The target is a DUF5655 domain-containing protein from Bdellovibrionota.

Target sequence: MSLKKYLAKKDSRLQVLIKEEKTSKKEIDDLFAIVHRDIKSSEEASNLNLDWQFGIAYNAALKLCVIPIRASGVRVTGGPHHYISILCLPYYLGERFEKDAIYLNRCRRVRNRVEYHSVGGVSESDVKELIEFCKELLDSVNEWIYANHTELMK

Starting binder sequence: SLDIRKIIEEENIDILDPEEVFLVMQKVMSKEQIKELYDEARKGGDEDAGNVDNPENRKKVLKVALKILKKSGDDSESVKQFKEVIKEILKLLQ

Structure prediction before any mutation:
């Protein structure tokens, strides 16, 4: 099943929000560099505002959803970029990642609430959970790249 | 036609959340209107043009959406309500 068909099953309007666009090894390397930086930064920020720590970790998780999309020669061209990127995760990595996509969409809502309403509500355990999720997803994305796009690893 | 204000209330839609607003937008605008919206937004910058997490891009996208909805001549309650929601968001983003 193509990505356009997959997205159309969710909502027919989503399929016009992607396009084919080749990627490069450099682009994928840069995305991984952002992920590594943000995981490290979120861990090292343990005495900072929990909301900021959560936001940094969320950015890493989002980029981890973007990597399979870009590696496959697809770009999200508009609309709810975060939602679409998260929705694509089980399409590329497999059906077992549906629960992960649901979790990440909840994190997206929390990050947006924090950003636009300035209301605390992120616990230390929420931050720890998301950081650990990022590390696990990073391993899964690396495995997926190795299996599907070895040319992008060198 | 959909009651947009009721959907926002019942689903606890945060109109300041750009992702939730665009999911509501998708209930009101056709596939062709959505394509037109983001094609127009991309004229100003390719990489970030449709990224509504950037406040300036968000304002541009919302203003283009108002133009498209006004041009459509659609007088349905759904469209009227959504136009008012967009105007409210733009006022809050000033």
């Amino acid at each position: 099943m193509s990505l356009k068909k997959y997205l159309a099953k969710k909502d027919s309007r989503l399929q016009v929000l992607i396009k084919e666009e080749k990627t490069s090894k450099k682009e994928i390397d840069d995305l991984f560099a952002i992920v590594h930086r943000d995981i490290k930064s979120s861990e090292e920020a343990s005495n900072l505002n929990l909301d900021w720590q959560f936001g940094i970790a969320y950015n890493a998780a989002l980029k981890l959803c973007v990597i399979p999309i870009r590696a496959s020669g697809v770009r999200v061209t508009g609309g709810p970029h975060h939602y679409i990127s998260i929705l694509c995760l089980p399409y590329y990595l497999g059906e077992r990642f549906e629960k992960d996509a649901i979790y990440l969409n909840r994190c997206r809502r929390v990050r947006n609430r924090v950003e636009y309403h300035s209301v605390g509500g992120v616990s230390e355990s929420d931050v720890k959970e998301l950081i650990e999720f990022c590390k696990e997803l990073l391993d899964s994305v690396n495995e997926w790249i190795y299996a599907n796009h070895t040319e992008l690893m060198k | 036609s959909l009651d947009i204000r009721k959907i926002i209330e019942e689903e606890n839609i945060d109109i300041l959340d750009p992702e939730e607003v665009f999911l509501v937008m998708q209930k009101v605008m056709s596939k062709e209107q959505i394509k037109e919206l983001y094609d127009e937004a991309r004229k100003g910058g390719d990489e970030d043009a449709g990224n509504v997490d950037n406040p300036e891009n968000r304002k541009k996208v919302l203003k283009v959406a108002l133009k498209i909805l006004k041009k459509s001549g659609d007088d349905s309650e759904s469209v009227k309500q959504f136009k008012e929601v967009i105007k409210e968001i733009l006022k809050l983003l000033q």

All structures and binding outcomes here are computed predictions, untested by experiment.

## Round 1: D17S

The binder's loop residue D17 forms a salt bridge with target R108 and a hydrogen bond with N112. Does D17S retain, exceed or fall short of the starting design's predicted binding?

It roughly retains it, and the swap is not kept. Serine only grazes N112, but binder E19 gains a hydrogen bond there, which may compensate.

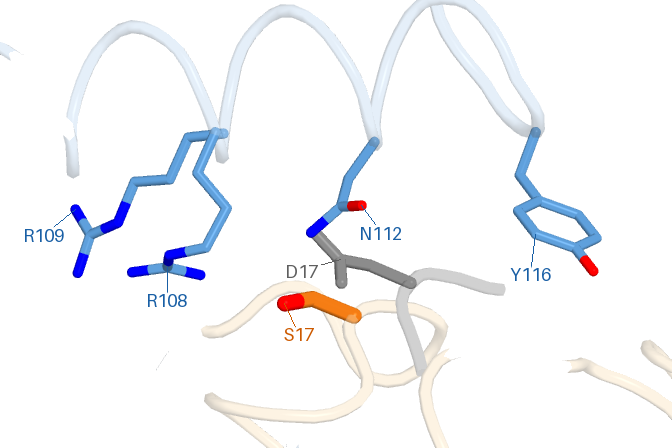
D17S beside target R108 and N112, with the old side chain gray, the new one orange and target residues blue. The close-ups each come from a single predicted structure, whose polar contacts are dashed; the text follows the consensus of the predictions, so the two can differ.

## Round 2: E20N

E20, in the binder's second helix, pairs with target R109. After E20N, is the binder predicted to bind more or less avidly?

Apparently neither, so the working design stands. Asparagine loses the salt bridge and just brushes target R108, suggesting that this charge pair is dispensable.

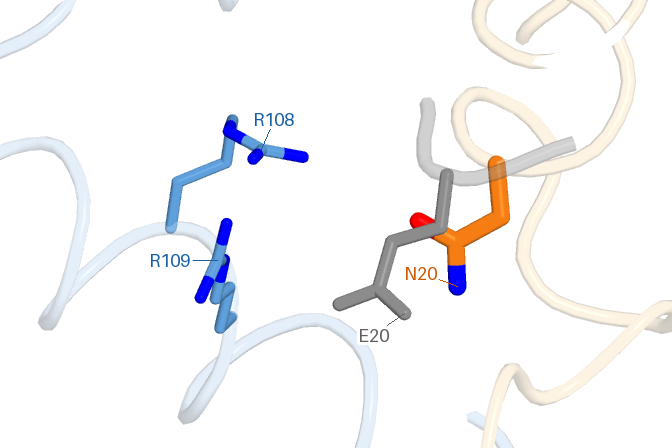
E20N beside target R108 and R109.

## Round 3: D17K

Binder D17 contacts target R108 and N112. What happens to predicted affinity with D17K?

It falls sharply, and the swap is dropped. No reliable binding arrangement emerges. Since serine is tolerated, the likely trouble is a long, positive side chain among the target's arginines.

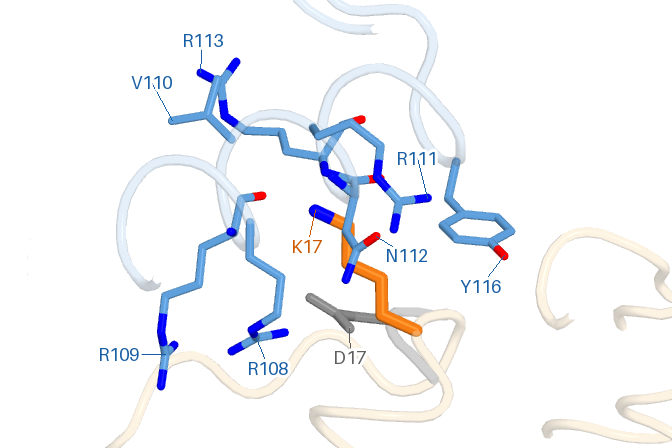
D17K laid onto the working design's pose, near target R108, R109 and N112.

## Round 4: K31E

K31, in the binder's third helix, rests against target V16. How does K31E compare in predicted binding?

It exceeds the starting design and becomes the working design. Glutamate keeps the V16 contact and adds a hydrogen bond to target Q15. Its negative charge may also suit nearby target R13 better than lysine's positive one.

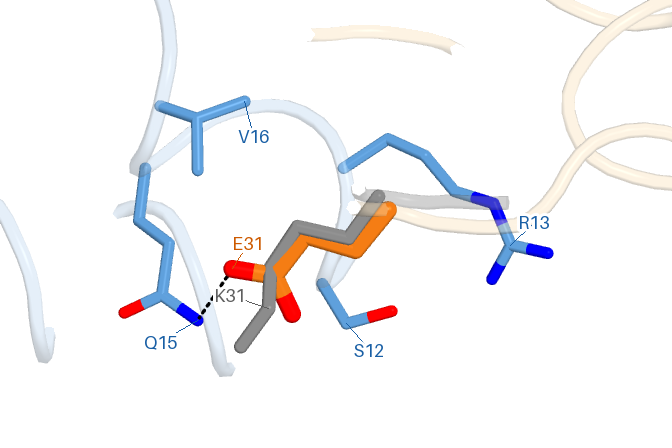
K31E beside target R13, Q15 and V16.

## Round 5: D17Q+M29H

Binder D17 pairs with target R108, while loop residue M29 hydrogen-bonds through its backbone to target R13. After D17Q+M29H, is modelled binding more or less avid?

Far less avid, it seems, and neither swap is kept. The complex cannot be placed with confidence. Glutamine, like lysine, may be too long for position 17, but M29H could equally be responsible.

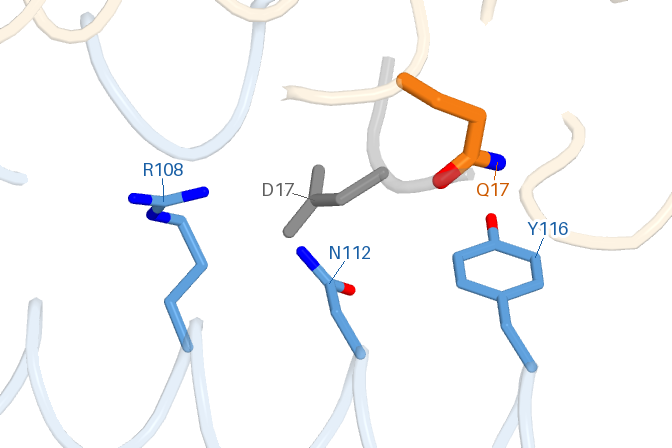
D17Q laid onto the working design's pose, near target R108, N112 and Y116.

## Round 6: Y38F

Y38, in the binder's third helix, lies against target L17, G78 and G79. What does Y38F do to predicted affinity?

Affinity falls, and the working design stands. Phenylalanine keeps all three contacts, so local packing does not explain the decline. Farther away, binder E19 loses hydrogen bonds to the target's backbone, and E20 loses a salt bridge to R108.

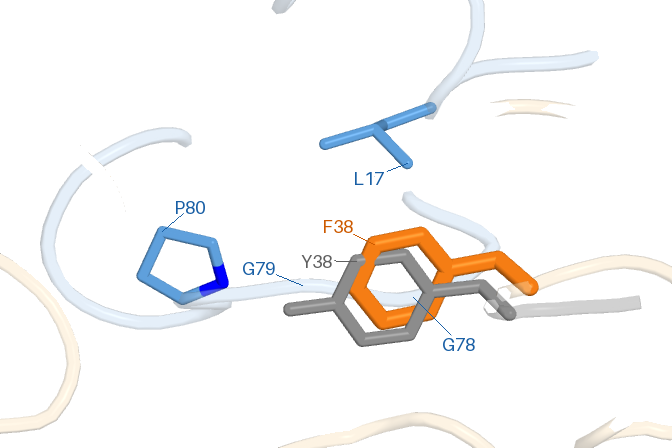
Y38F beside target L17, G78 and G79.

## Round 7: R42N

R42, also in the binder's third helix, hydrogen-bonds to the backbone of target T77. Does R42N match the working design's predicted binding?

It falls short and is dropped. Asparagine still bonds to T77, but the backbone bond between binder V52 and target G79 is among the contacts lost. The shorter side chain may shift how the binder meets this target loop.

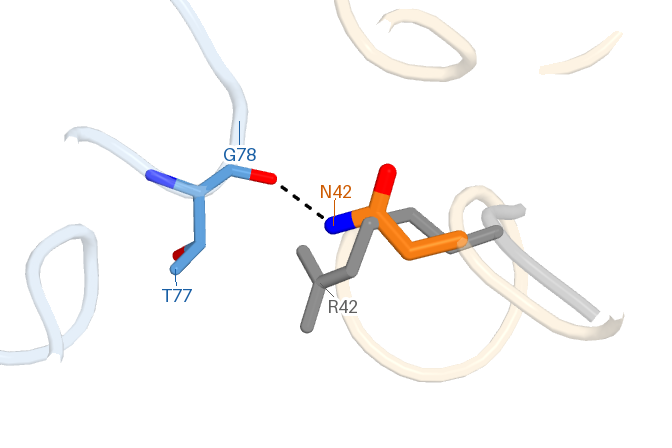
R42N beside target T77 and G78.

## Round 8: Q26L

Q26, in the binder's second helix, hydrogen-bonds to target D11, lies against R13 and bonds to it through its own backbone. Does Q26L make predicted binding more or less avid?

Binding looks unchanged, and the swap is not kept. Leucine touches both residues and preserves the backbone bond, so the hydrogen bond to D11 appears optional.

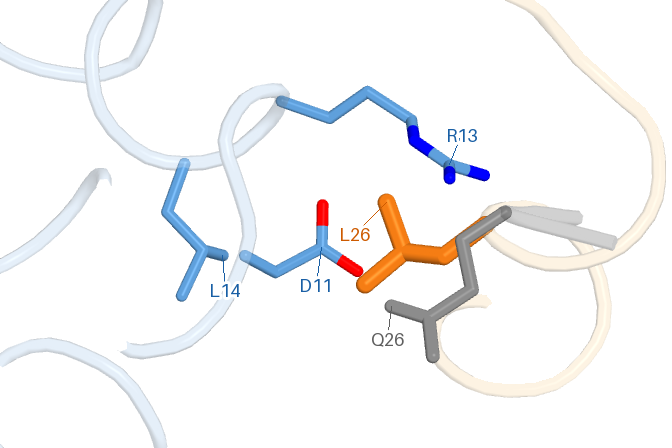
Q26L beside target D11, R13 and L14.

## Round 9: Q26L+G45D

Binder Q26 contacts target D11 and R13, while loop residue G45 has no lasting partner on the target. What happens to predicted affinity with Q26L+G45D?

It holds steady, and the working design stands. Leucine sits as before, and D45 makes no consistent target contact, which probably explains why it adds nothing.

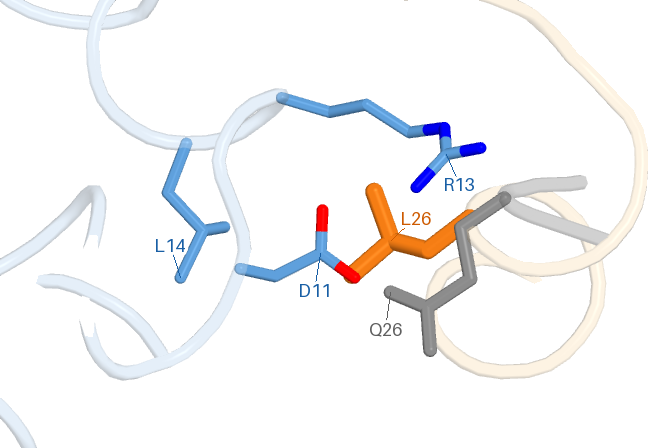
Q26L beside target D11, R13 and L14.

## Round 10: D14N

The binder's loop residue D14 rests on target H117 and hydrogen-bonds to it. Where does D14N leave predicted binding relative to the working design?

Far short of it, with no dependable placement on the target, so the swap is dropped. Asparagine is nearly the same size as aspartate, suggesting that the negative charge, or two oxygens accepting hydrogen bonds, matters here.

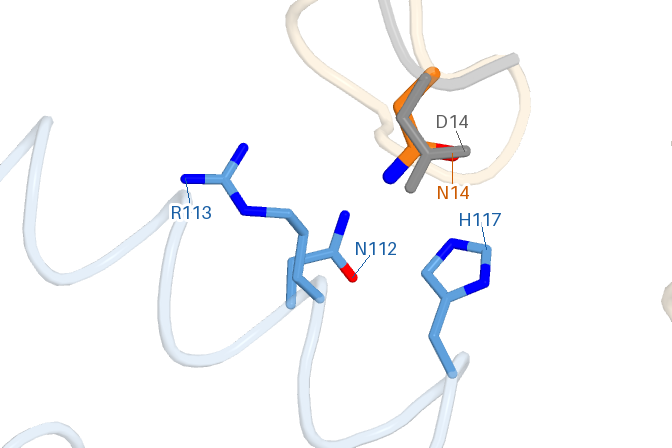
D14N beside target N112, R113 and H117.

## Round 11: Y38F+V52M

Binder Y38 lies against target L17, G78 and G79, and loop residue V52 touches G79, backbone bonded to backbone. After Y38F+V52M, is predicted binding more or less avid?

More avid, it seems, and both swaps join the working design. F38 keeps the same neighbors, while M52 keeps its G79 contacts and also reaches target P80. Because Y38F alone does worse, the gain points to methionine's longer nonpolar side chain, at least alongside F38.

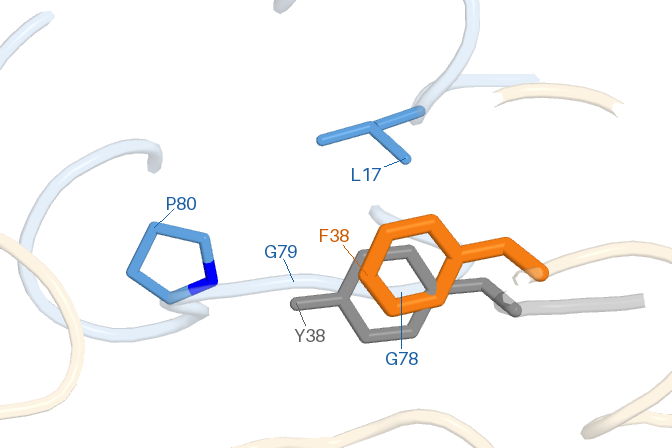
Y38F beside target L17, G78, G79 and P80.

## Round 12: Q26E+E47L

Binder Q26 hydrogen-bonds to target D11 and leans on R13, while loop residue E47 grazes target R75. How does predicted affinity respond to Q26E+E47L?

It drops steeply, no convincing complex emerges, and neither swap is kept. Glutamate may be repelled by D11, and leucine cannot pair with R75, but their effects cannot be separated.

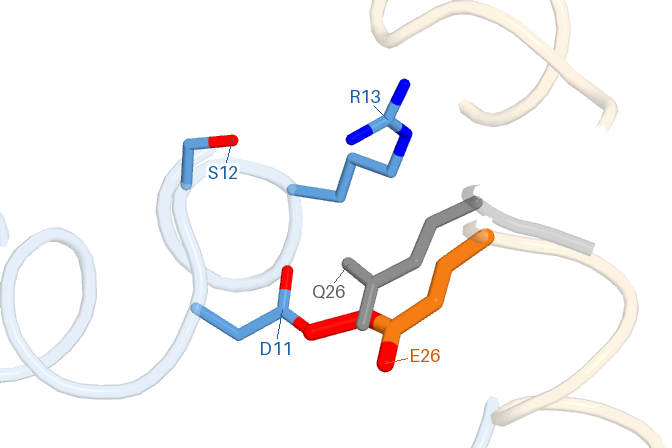
Q26E beside target D11, S12 and R13.

## Round 13: L23K

L23, in the binder's second helix, only skims target D11. Does L23K retain, exceed or fall short of the working design's predicted binding?

It far exceeds it and is carried forward. Lysine lightly touches target D11 and Y83, binder E19 gains a hydrogen bond to N105, and M52 loses its P80 contact. These small changes hardly explain so large a gain, though attraction to acidic D11 may contribute.

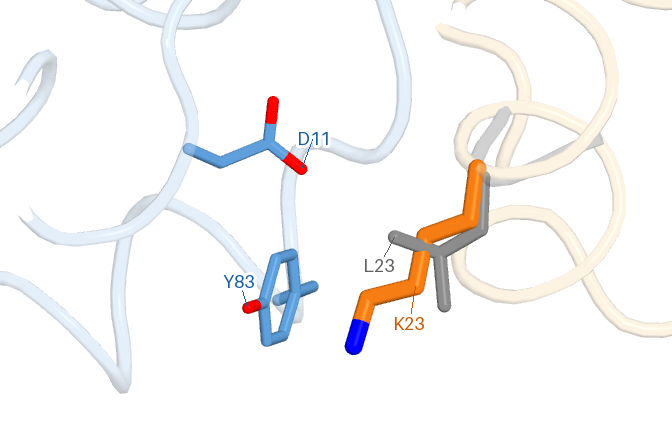
L23K beside target D11 and Y83.

## Round 14: Q26Y

Binder Q26 now hydrogen-bonds to target D11 and the backbone of R13, and also rests on R13. With Q26Y, is modelled binding more or less avid?

Much less avid, so the swap is dropped. Tyrosine keeps only the packing against R13. Since leucine is tolerated without side-chain hydrogen bonds, the bulky, rigid ring is the likelier problem.

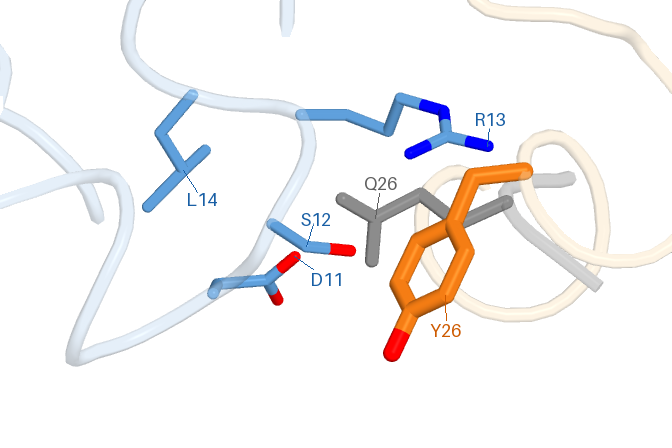
Q26Y beside target D11, R13 and L14.

## Round 15: L16S+N51D

In the binder's loops, L16 lies against target Y116 and H117 and bonds through its backbone to N112, while N51 touches target H81. What happens to predicted affinity with L16S+N51D?

It falls sharply, and the working design stands. D51 still touches H81, and S16 loses only H117, but binder D14 loses its hold on N112 and H117. Leucine may brace that loop, although N51D could share the blame.

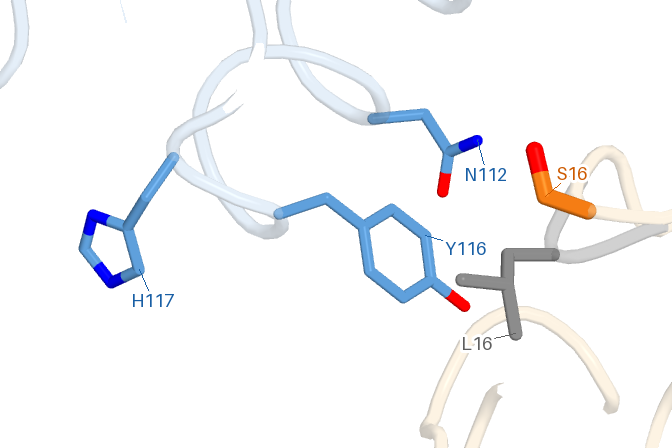
L16S beside target N112, Y116 and H117.

## Round 16: Q26R+E47K

Binder Q26 bonds to target D11 and R13, while E47 pairs with target R75 but sits near the like-charged E21. How does Q26R+E47K compare in predicted binding?

It roughly matches the working design and is not kept. R26 forms a salt bridge with target D11 and a hydrogen bond with S12, whereas K47 puts a positive charge beside R75. A gain and a loss may be cancelling.

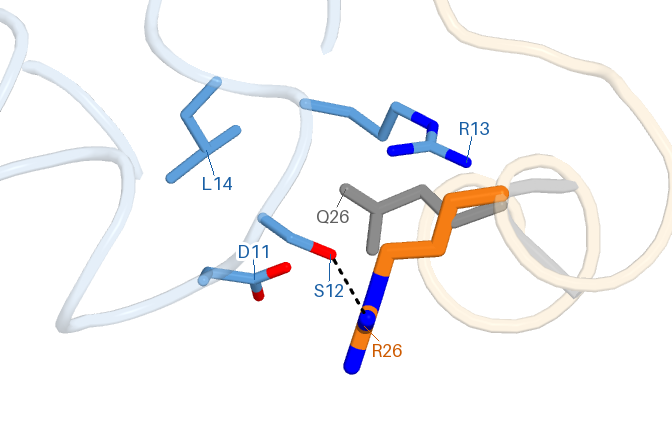
Q26R beside target D11, S12 and R13.

## What the predictions favor

The best design carries L23K+K31E+Y38F+V52M and is predicted to bind far better than the start.

Final binder sequence: SLDIRKIIEEENIDILDPEEVFKVMQKVMSEEQIKELFDEARKGGDEDAGNMDNPENRKKVLKVALKILKKSGDDSESVKQFKEVIKEILKLLQ

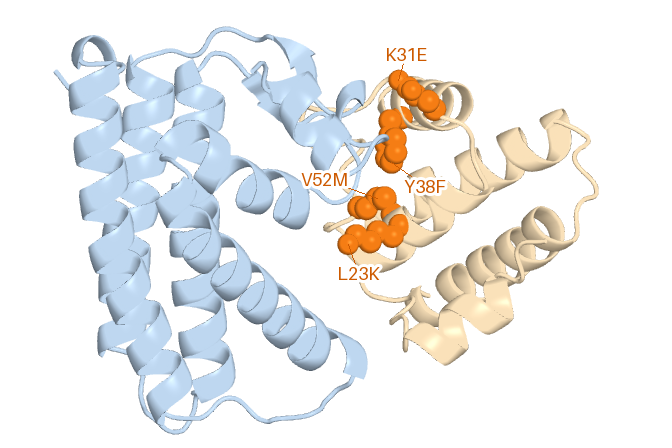
The final complex, with the target pale blue, the binder pale orange and side chains that differ from the start as orange spheres.

Along the target helix bearing R108, R109, N112, Y116 and H117, the predictions favor an acidic binder surface. Aspartate at binder position 14 looks especially important, and neighboring L16 may support it. Binder E19 pairs with both arginines, while D17 can become serine and E20 asparagine, one at a time, at little predicted cost.

Around target D11 to V16, the predictions favor lysine at binder position 23 and glutamate at 31. Position 26 accepts glutamine or leucine, and arginine when paired with E47K. The target loop from T77 to P80 is best met by binder R42, an aromatic ring at 38 and methionine at 52, with F38 favored only alongside M52.

In the binder, the predictions argue against asparagine at 14 or 42, lysine at 17 and tyrosine at 26. They also disfavor D17Q+M29H, Q26E+E47L and L16S+N51D, without showing which member of each pair does the harm.